Student: The target is the UPF0045 protein YqgV from Bacillus subtilis, and the binder is an antibody Fv.

Target sequence: MAIADVTIIPIGTETPSVSAYVADVQKILEGYQAEGKIKYQLTPMNTLIEGELSDLFAVIQAIHEAPFQKGLHRVATNIRIDDRRDKKTTLESKIESVNKHLQP

Starting design: VH: QITLKESGPTLVKPTQTLTLTCTFSGFSKPKSVYTASWIRQPPGKALEWLALIFWLDIKRNNPSLKSRLTVTKDTSKNQVVLTMTNMDPVDTATYYCARFDFIELRQYWGQGTLVTVSS VL: DIQMTQSPSSLSTSVGDRVTITCRASQGIDKYLAWYQQKPGKAPKLLIYEASKLQSGVASRFSGSGSGTDFTFTISSLQPEDVATYFCQQLIRNQHTFGQGTKLEIK

Computed backbone of the complex, before any changes:
């Protein structure tokens, strides 16, 4: 499982076209979630997506395409992926490690 | 009015390869955002999910069937094709295709086709 | 593999009664659970996805709840056309496992 932080930045001039593709992005995200492939959360600054790496790339490609389907000609997409494959660590185990270093 | 129809052989012999085609019709718009899936149901038993394919050609197979399954699509013909190798009498089932439309968040099913595997 | 256990296996009630069917997953599946209706000789019909979201066009007397391992499907007031077999399905890890079904009949 990995987590992606995705920001889609349409590069154009007309503000009315932005709202049209945002609805399509939401529907694409919801469809992938309904199929059990991702969990997503919209935030004021970005979209957070959790899933298997191959599902993340599939979803990112799909939502990147949405502005073009609505007639835009240029899109910049920022993607950050955190993909940990070592032994799982919990918030508690990280806090416990910090506490050990603080003790005399 | 979207309809789906499964087509292909209704009788196959053990070890043969099954090929089933699902044809979509009734679209008012050619560009769609969807998943197509194959599901089977042995007589009197539970449903078993086989595979899916996204409109962007991303595929997922049931791992319990290993590499026996191949799913492909032909967008120009509105078809999704399932290939299942090394058929066995335990694979006798009604085979369904289904389509989940992401815009409507609604699922459509074909009527199903009974495939019997016997000598 | 994730096992799905439905309860009860069959149920006979009267028109107008509240119907409750449960599914238990052998492992946590978050909200990745769907409910289906299947009438004899027909394909299944999706009723609920993501544990509680009603598919467009499905009657409001159907509802679902739960998360993790324990899920409930409810018909608030049974109608004659609701006679069917009902299935749950988990949708994680590309297993998409169905429950064994609950046959619902009217007395």
């Amino acid at each position: 499982m990995a987590i992606a932080d995705v920001t889609i930045i349409p590069i154009g001039t007309e503000t009315p076209s932005v709202s049209a593709y945002v609805a399509d992005v939401q529907k694409i995200l919801e469809g992938y979630q309904a199929e059990g492939k991702i969990k997503y959360q919209l935030t004021p600054m970005n979209t957070l997506i959790e899933g298997e790496l191959s599902d993340l790339f599939a979803v990112i490609q799909a939502i990147h395409e949405a502005p073009f389907q609505k007639g835009l000609h240029r899109v910049a997409t920022n993607i950050r992926i955190d993909d940990r494959r070592d032994k799982k660590t919990t918030l508690e185990s990280k806090i416990e490690s910090v506490n050990k270093h603080l003790q005399p | 009015q979207i309809t789906l129809k499964e087509s292909g052989p209704t009788l196959v012999k053990p070890t043969q390869t099954l090929t089933l085609t699902c044809t979509f019709s009734g679209f008012s718009k050619p560009k769609s955002v969807y998943t197509a899936s194959w599901i089977r149901q042995p007589p009197g038993k539970a449903l078993e999910w086989l595979a899916l394919i996204f409109w962007l050609d991303i595929k997922r197979n049931n791992p319990s069937l290993k590499s026996r399954l191949t799913v492909t699509k032909d967008t120009s013909k509105n078809q999704v094709v399932l290939t299942m190798t090394n058929m066995d009498p335990v694979d006798t089932a009604t085979y369904y295709c289904a389509r989940f439309d992401f815009i409507e968040l609604r699922q459509y099913w074909g009527q199903g086709t009974l495939v019997t595997v016997s000598s | 593999d994730i096992q799905m256990t439905q309860s009860p296996s069959s149920l006979s009630t009267s028109v107008g009664d509240r119907v409750t069917i449960t599914c238990r997953a052998s492992q946590g599946i978050d909200k990745y659970l769907a409910w289906y209706q299947q009438k004899p000789g027909k394909a299944p019909k999706l009723l609920i996805y993501e544990a509680s979201k009603l598919q467009s066009g499905v009657a409001s007397r159907f509802s679902g709840s739960g998360s993790g391992t324990d899920f409930t499907f409810t018909i608030s007031s049974l109608q004659p056309e609701d006679v069917a077999t009902y299935f749950c399905q988990q949708l994680i890890r590309n297993q998409h496992t169905f429950g064994q079904g609950t046959k619902l009949e009217i007395k």

How does the design sit?

Tutor: The structures and binding effects, however believable, are computed rather than measured. HC and LC mark the binder's heavy and light chains, each numbered sequentially.

HC Thr35, HC Phe100, HC Phe102 and LC Leu91 surround target Glu35 at the end of a helix. The second HC loop lies against target Tyr32, Ala58 and Ala62, while salt bridges reach target Glu30, Lys39 and Asp55.

Student: What happens with HC Lys31Val, HC Leu105Thr and LC Leu91Lys?

Tutor: HC Lys31 grazes target Gln69, HC Leu105 rests on target Glu30, and LC Leu91 lies against target Glu35. The mutant scores far below the start, which remains the incumbent, our best design so far. No reliable pose emerges, so contacts cannot tell us which mutation is responsible.

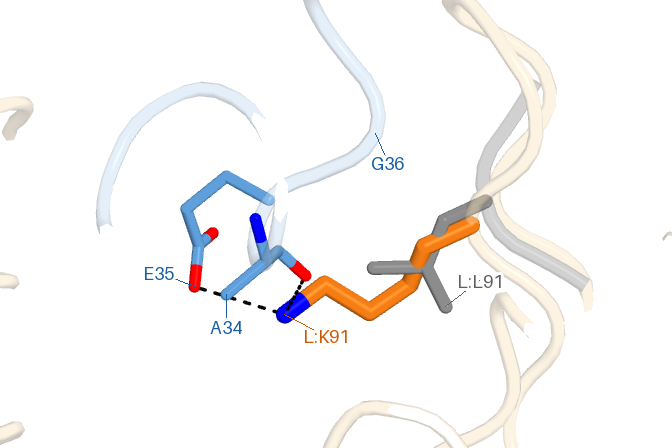
LC Leu91Lys is shown near target Ala34, Glu35 and Gly36, with the old side chain gray, the new one orange and target residues blue. Here and below, any dashes link polar atoms that lie close in one sampled model; the text goes by what most predictions agree on, which may be fewer bonds.

Student: And HC Phe100Asn with LC Glu50Ser?

Tutor: HC Phe100 covers target Ala34 and Glu35. LC Glu50 hydrogen-bonds to target Gln33 and the Ala34 backbone, though it sits near the like-charged target Glu30. This mutant is expected to be a much weaker binder, and its placement is uncertain. Lost packing and hydrogen bonds may outweigh any relief from repulsion.

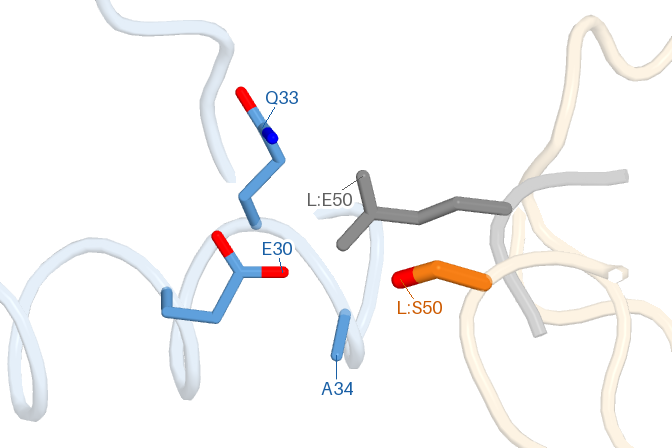
LC Glu50Ser is shown with target Glu30, Gln33 and Ala34.

Student: What about HC Phe102Gln, LC Tyr32Leu and LC Tyr49Val?

Tutor: HC Phe102 lies across target Gly31, Tyr32 and Glu35. LC Tyr32 touches target Gly36 and hydrogen-bonds to the backbone of target Ile38 and Lys39, while LC Tyr49 meets target Ala34. The mutant scores far below the incumbent and has no dependable pose. Removing three aromatic rings probably sacrifices considerable contact surface.

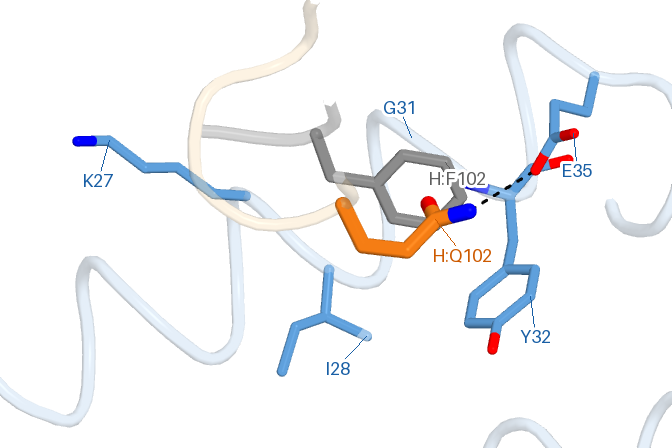
HC Phe102Gln is shown with target Gly31, Tyr32 and Glu35.

Student: Suppose we combine HC Phe54Trp, HC Phe102Arg and LC Tyr49His?

Tutor: HC Phe54 leans on target Tyr32, and the other two sit as just described. Much weaker binding is predicted, with no clear docking. Charged arginine may suit the flat spot over target Gly31 poorly, but its effect is not isolated.

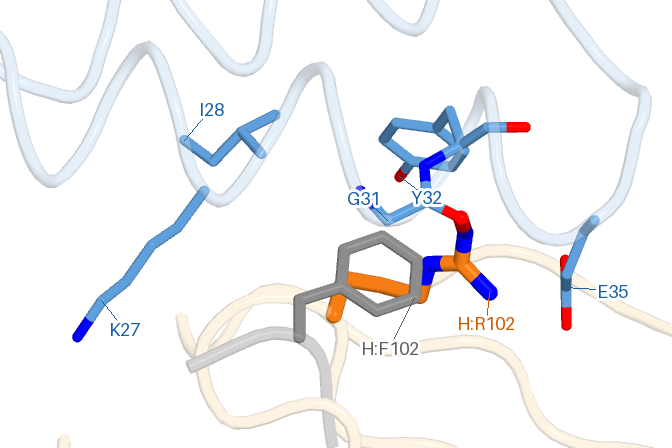
HC Phe102Arg is shown with target Lys27, Gly31, Tyr32 and Glu35.

Student: What does LC Leu91Lys do alone?

Tutor: The leucine offers target Glu35 only nonpolar contact. This mutant scores above the start and becomes the incumbent. Lysine keeps that contact and adds a salt bridge, probably helping by pairing an enclosed negative charge. HC Phe102 also reaches target Ile28. The first mutant's loss therefore seems to involve its HC mutations.

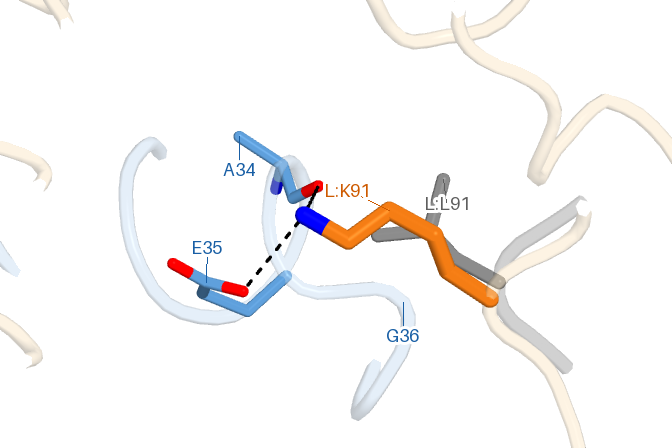
LC Leu91Lys is shown with target Ala34, Glu35 and Gly36.

Student: How about HC Arg60Lys with HC Phe102Thr?

Tutor: HC Arg60 forms a salt bridge with target Asp55, and HC Phe102 now spans target Ile28, Gly31, Tyr32 and Glu35. The pair scores far below the incumbent and cannot be placed reliably. Lysine preserves the charge whereas threonine loses the ring, so I suspect the latter, without proof.

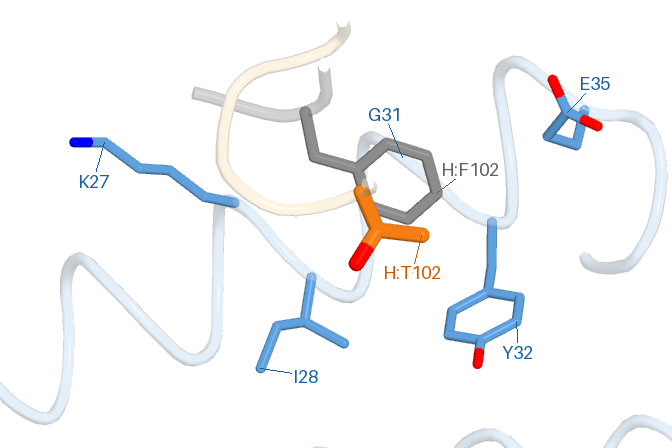
HC Phe102Thr is shown with target Ile28, Gly31, Tyr32 and Glu35.

Student: And HC Phe102Tyr, LC Tyr32Thr and LC Lys53Tyr?

Tutor: HC Phe102 covers that same patch, LC Tyr32 contacts target Gly36 and the Ile38 backbone, and LC Lys53 only brushes target Gln33. The result is expected to be a far weaker binder, with an unresolved pose. Even an added hydroxyl may crowd the patch, although either LC mutation could be responsible.

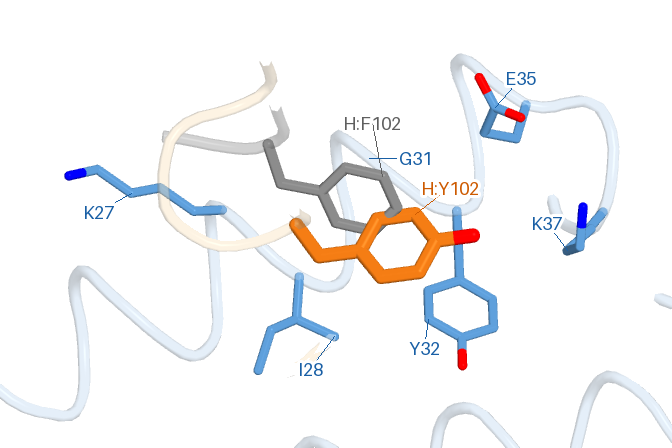
HC Phe102Tyr is shown with target Gly31, Tyr32, Glu35 and Lys37.

Student: What about HC Thr35Asn by itself?

Tutor: The threonine nestles against target Glu35 and hydrogen-bonds to it. This mutant scores far below the incumbent and yields no trustworthy pose. Asparagine can also donate hydrogen bonds, so its greater size or different shape is the likelier problem.

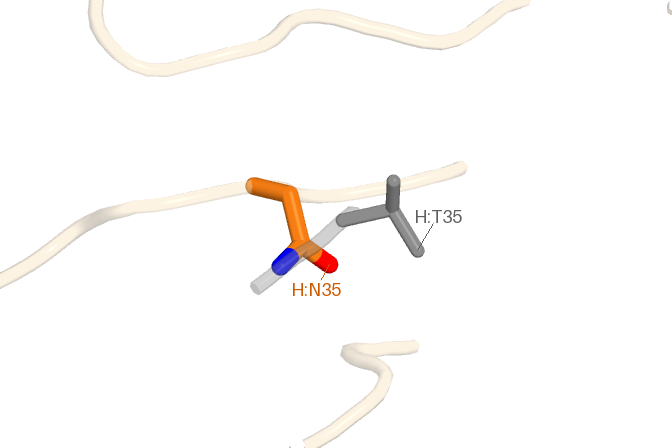
HC Thr35Asn is shown with the previous binder laid onto the new pose.

Student: What comes of HC Lys31Phe, HC Leu56Glu and HC Ile103Leu?

Tutor: HC Lys31 has no lasting contact, HC Leu56 touches target Ala62, and HC Ile103 meets target Lys27 through packing and a backbone hydrogen bond. The mutant is expected to be a stronger binder, and all three mutations carry forward.

HC Phe31 lies on target Glu65 and Gln69, and HC Leu103 on target Asp24 and Ile28. HC Glu56 touches target Ala58, hydrogen-bonds to target Tyr32 and forms a salt bridge with target Lys37. Wider packing and charge pairing may both help, but the credit cannot be divided.

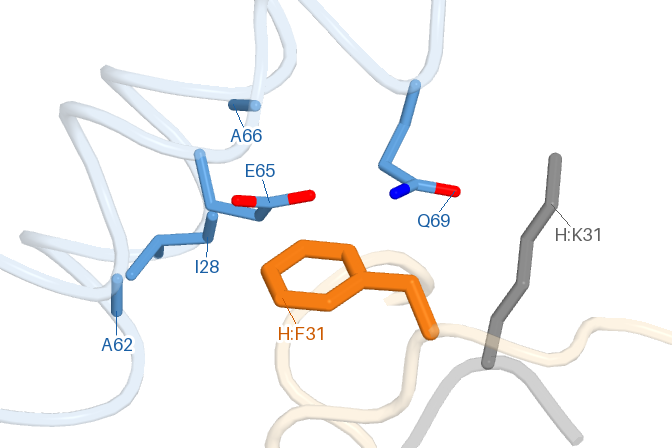
HC Lys31Phe is shown near target Glu65, Ala66 and Gln69, with the previous binder laid onto the new pose.

Student: And HC Phe100Asn alone?

Tutor: The ring still covers target Ala34 and Glu35. The mutant scores below the new incumbent. Asparagine gains a hydrogen bond to target Glu35, which apparently does not repay the lost packing.

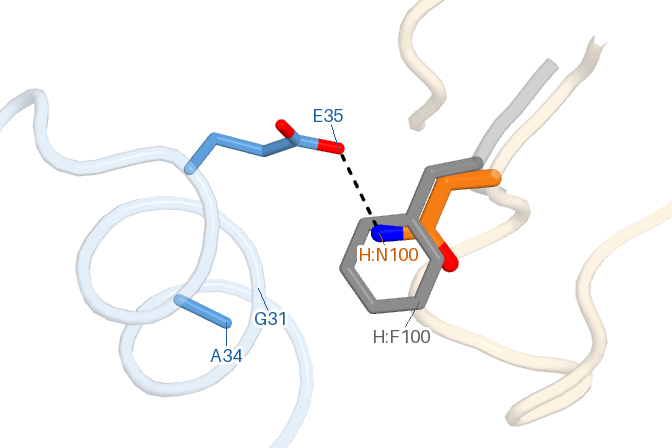
HC Phe100Asn is shown with target Gly31, Ala34 and Glu35.

Student: How does HC Leu52His fare with LC Tyr49His?

Tutor: HC Leu52 skims target Glu35, while LC Tyr49 rests on target Glu30 and Ala34. This is expected to be a weaker binder. HC His52 hydrogen-bonds to target Lys37, but LC His49 hardly reaches target Ala34, and HC Thr35 loses touch with target Glu35. Those losses plausibly outweigh the new bond.

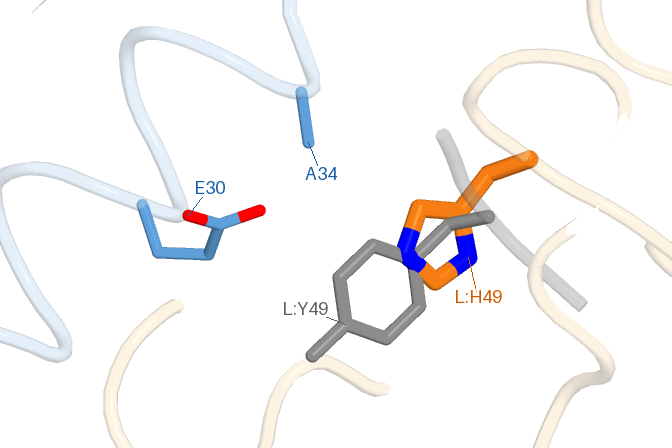
LC Tyr49His is shown with target Glu30 and Ala34.

Student: What about HC Phe100Ser?

Tutor: This replaces the ring over target Ala34 and Glu35 with a small polar group. It scores far below the incumbent, with no settled pose. Serine probably leaves an even larger gap than asparagine.

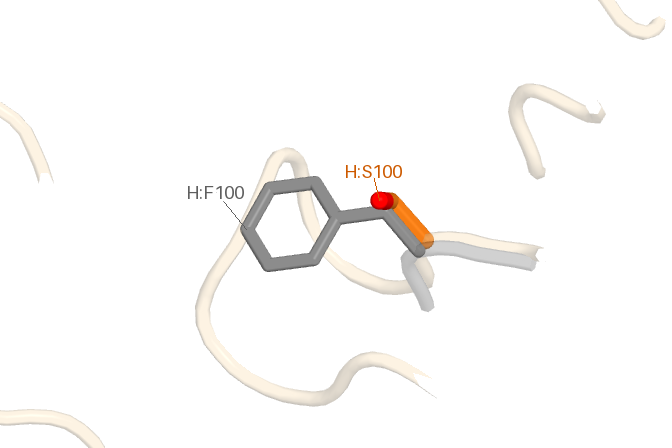
HC Phe100Ser is shown with the previous binder laid onto the new pose.

Student: And HC Lys29His with LC Tyr32Gln?

Tutor: HC Lys29 makes no consistent contact, and LC Tyr32 now lies against target Gln33 and Lys39. The mutant scores above the incumbent and replaces it. HC His29 also stays unengaged, while LC Gln32 hydrogen-bonds to the backbone of target Gln33. LC Glu50 regains its bond to the target Ala34 backbone, and LC His96 settles against target Glu35. This suggests a better LC fit, though neither mutation is tested alone.

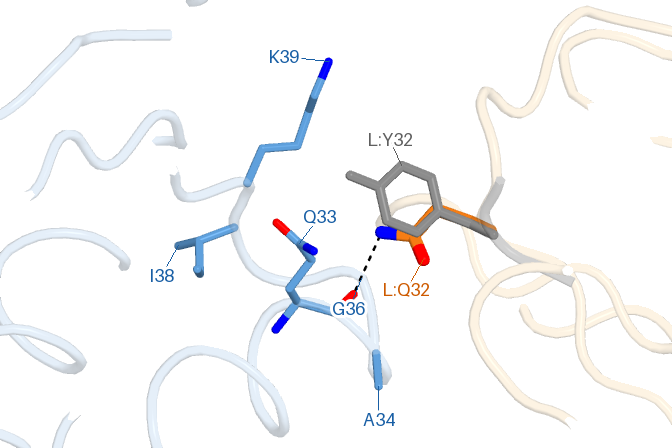
LC Tyr32Gln is shown with target Gln33, Ala34 and Lys39.

Student: Suppose we make HC Thr35Val, HC Trp55Ser and LC Lys91Arg?

Tutor: HC Thr35 and LC Lys91 hold target Glu35 by a hydrogen bond and a salt bridge, respectively. HC Trp55 hydrogen-bonds to target Tyr32 and covers target Ala62. The mutant is expected to be a much weaker binder. Arginine keeps the bridge and bonds to the target Ala34 backbone, but valine offers only packing and serine has no stable contact. Losing the tryptophan, the threonine hydroxyl or both may explain the drop.

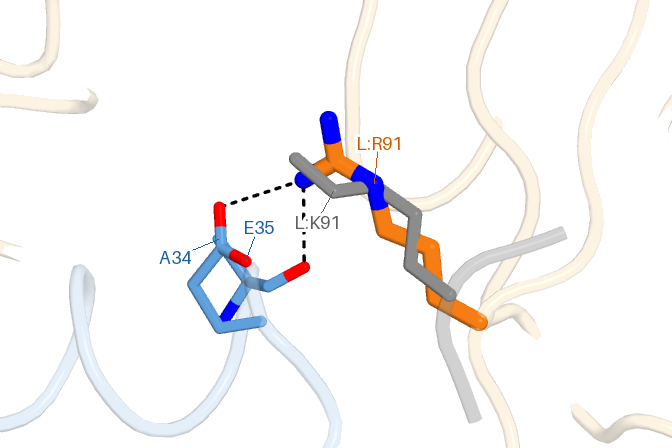
LC Lys91Arg is shown with target Ala34 and Glu35.

Student: What about HC Phe31Asp, HC Leu52Tyr and LC Gln32Met?

Tutor: HC Phe31 covers target Glu65, Ala66 and Gln69, HC Leu52 grazes target Glu35, and LC Gln32 bonds to the target Gln33 backbone. The mutant scores about level with the incumbent, which stays. Neither new HC residue holds a contact, while LC Met32 touches target Ala34. The old contacts may be dispensable, or offset by gains such as a backbone hydrogen bond from HC Leu103 to target Lys27.

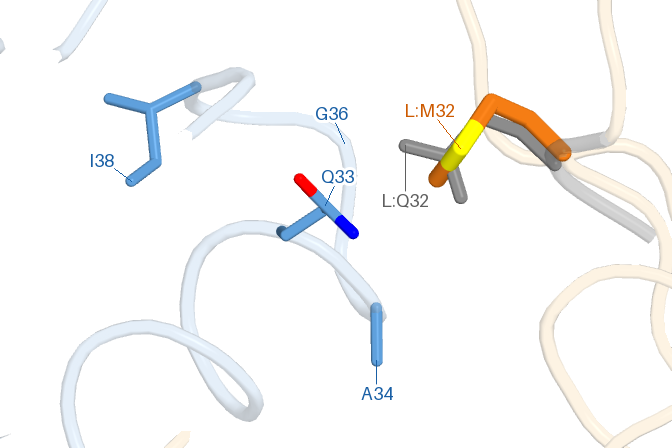
LC Gln32Met is shown with target Gln33, Ala34, Gly36 and Ile38.

Student: And HC Phe100Met?

Tutor: The phenylalanine sits over target Ala34 and Glu35. Predicted binding is essentially unchanged, so the incumbent stays. Methionine still presses against target Glu35, and LC Arg93 gains a salt bridge with target Glu52. Set beside asparagine and serine, this suggests that nonpolar bulk matters more than aromaticity here.

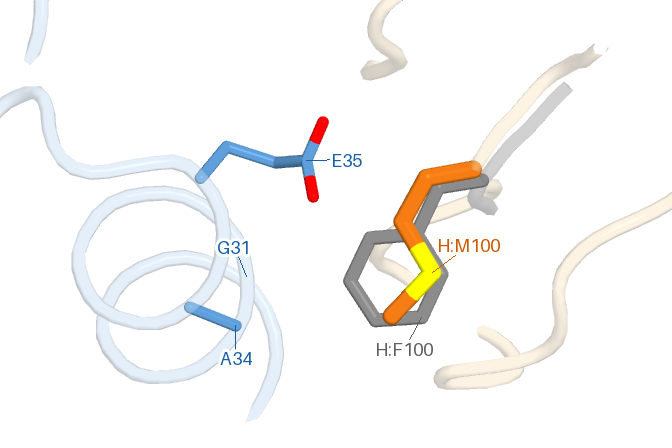
HC Phe100Met is shown with target Gly31, Ala34 and Glu35.

Student: Which design comes out best overall?

Tutor: The one carrying HC Lys29His, Lys31Phe, Leu56Glu and Ile103Leu, with LC Tyr32Gln and Leu91Lys. It scores far above the start, and its interface is confidently predicted.

Final design: VH: QITLKESGPTLVKPTQTLTLTCTFSGFSHPFSVYTASWIRQPPGKALEWLALIFWEDIKRNNPSLKSRLTVTKDTSKNQVVLTMTNMDPVDTATYYCARFDFLELRQYWGQGTLVTVSS VL: DIQMTQSPSSLSTSVGDRVTITCRASQGIDKQLAWYQQKPGKAPKLLIYEASKLQSGVASRFSGSGSGTDFTFTISSLQPEDVATYFCQQKIRNQHTFGQGTKLEIK

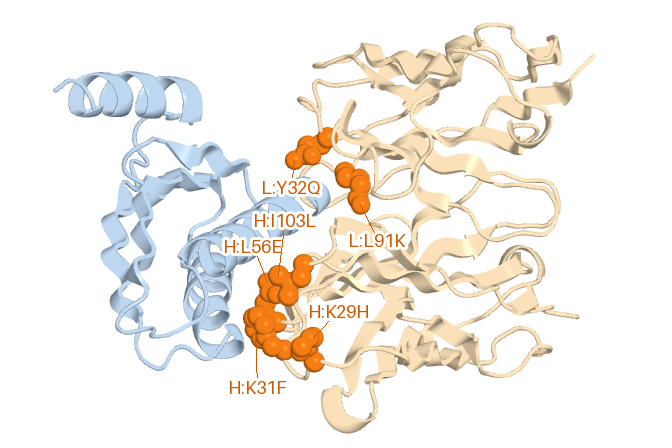
The final complex is shown with the target pale blue, the binder pale orange and side chains that differ from the start as orange spheres.

Student: So what does this target want from a binder?

Tutor: The predictions favor enclosing target Glu35 with a positive lysine at LC 91, a large nonpolar residue at HC 100 and a compact threonine at HC 35. Single mutations support each choice. The threonine's fit may matter more than its hydrogen bond, which disappears in both mutants that score level.

With less certainty, because the mutations come in groups, they favor phenylalanine at HC 102 over target Gly31, tryptophan at HC 55 beside target Tyr32, tyrosine at LC 49 over target Ala34, and glutamate at HC 56 facing target Lys37. HC 31 and LC 32 appear more tolerant.

They disfavor small polar residues at HC 100, asparagine at HC 35 and every combination here that replaces HC Phe102. Above all, they favor adding polar partners while keeping the packing along the target helix intact.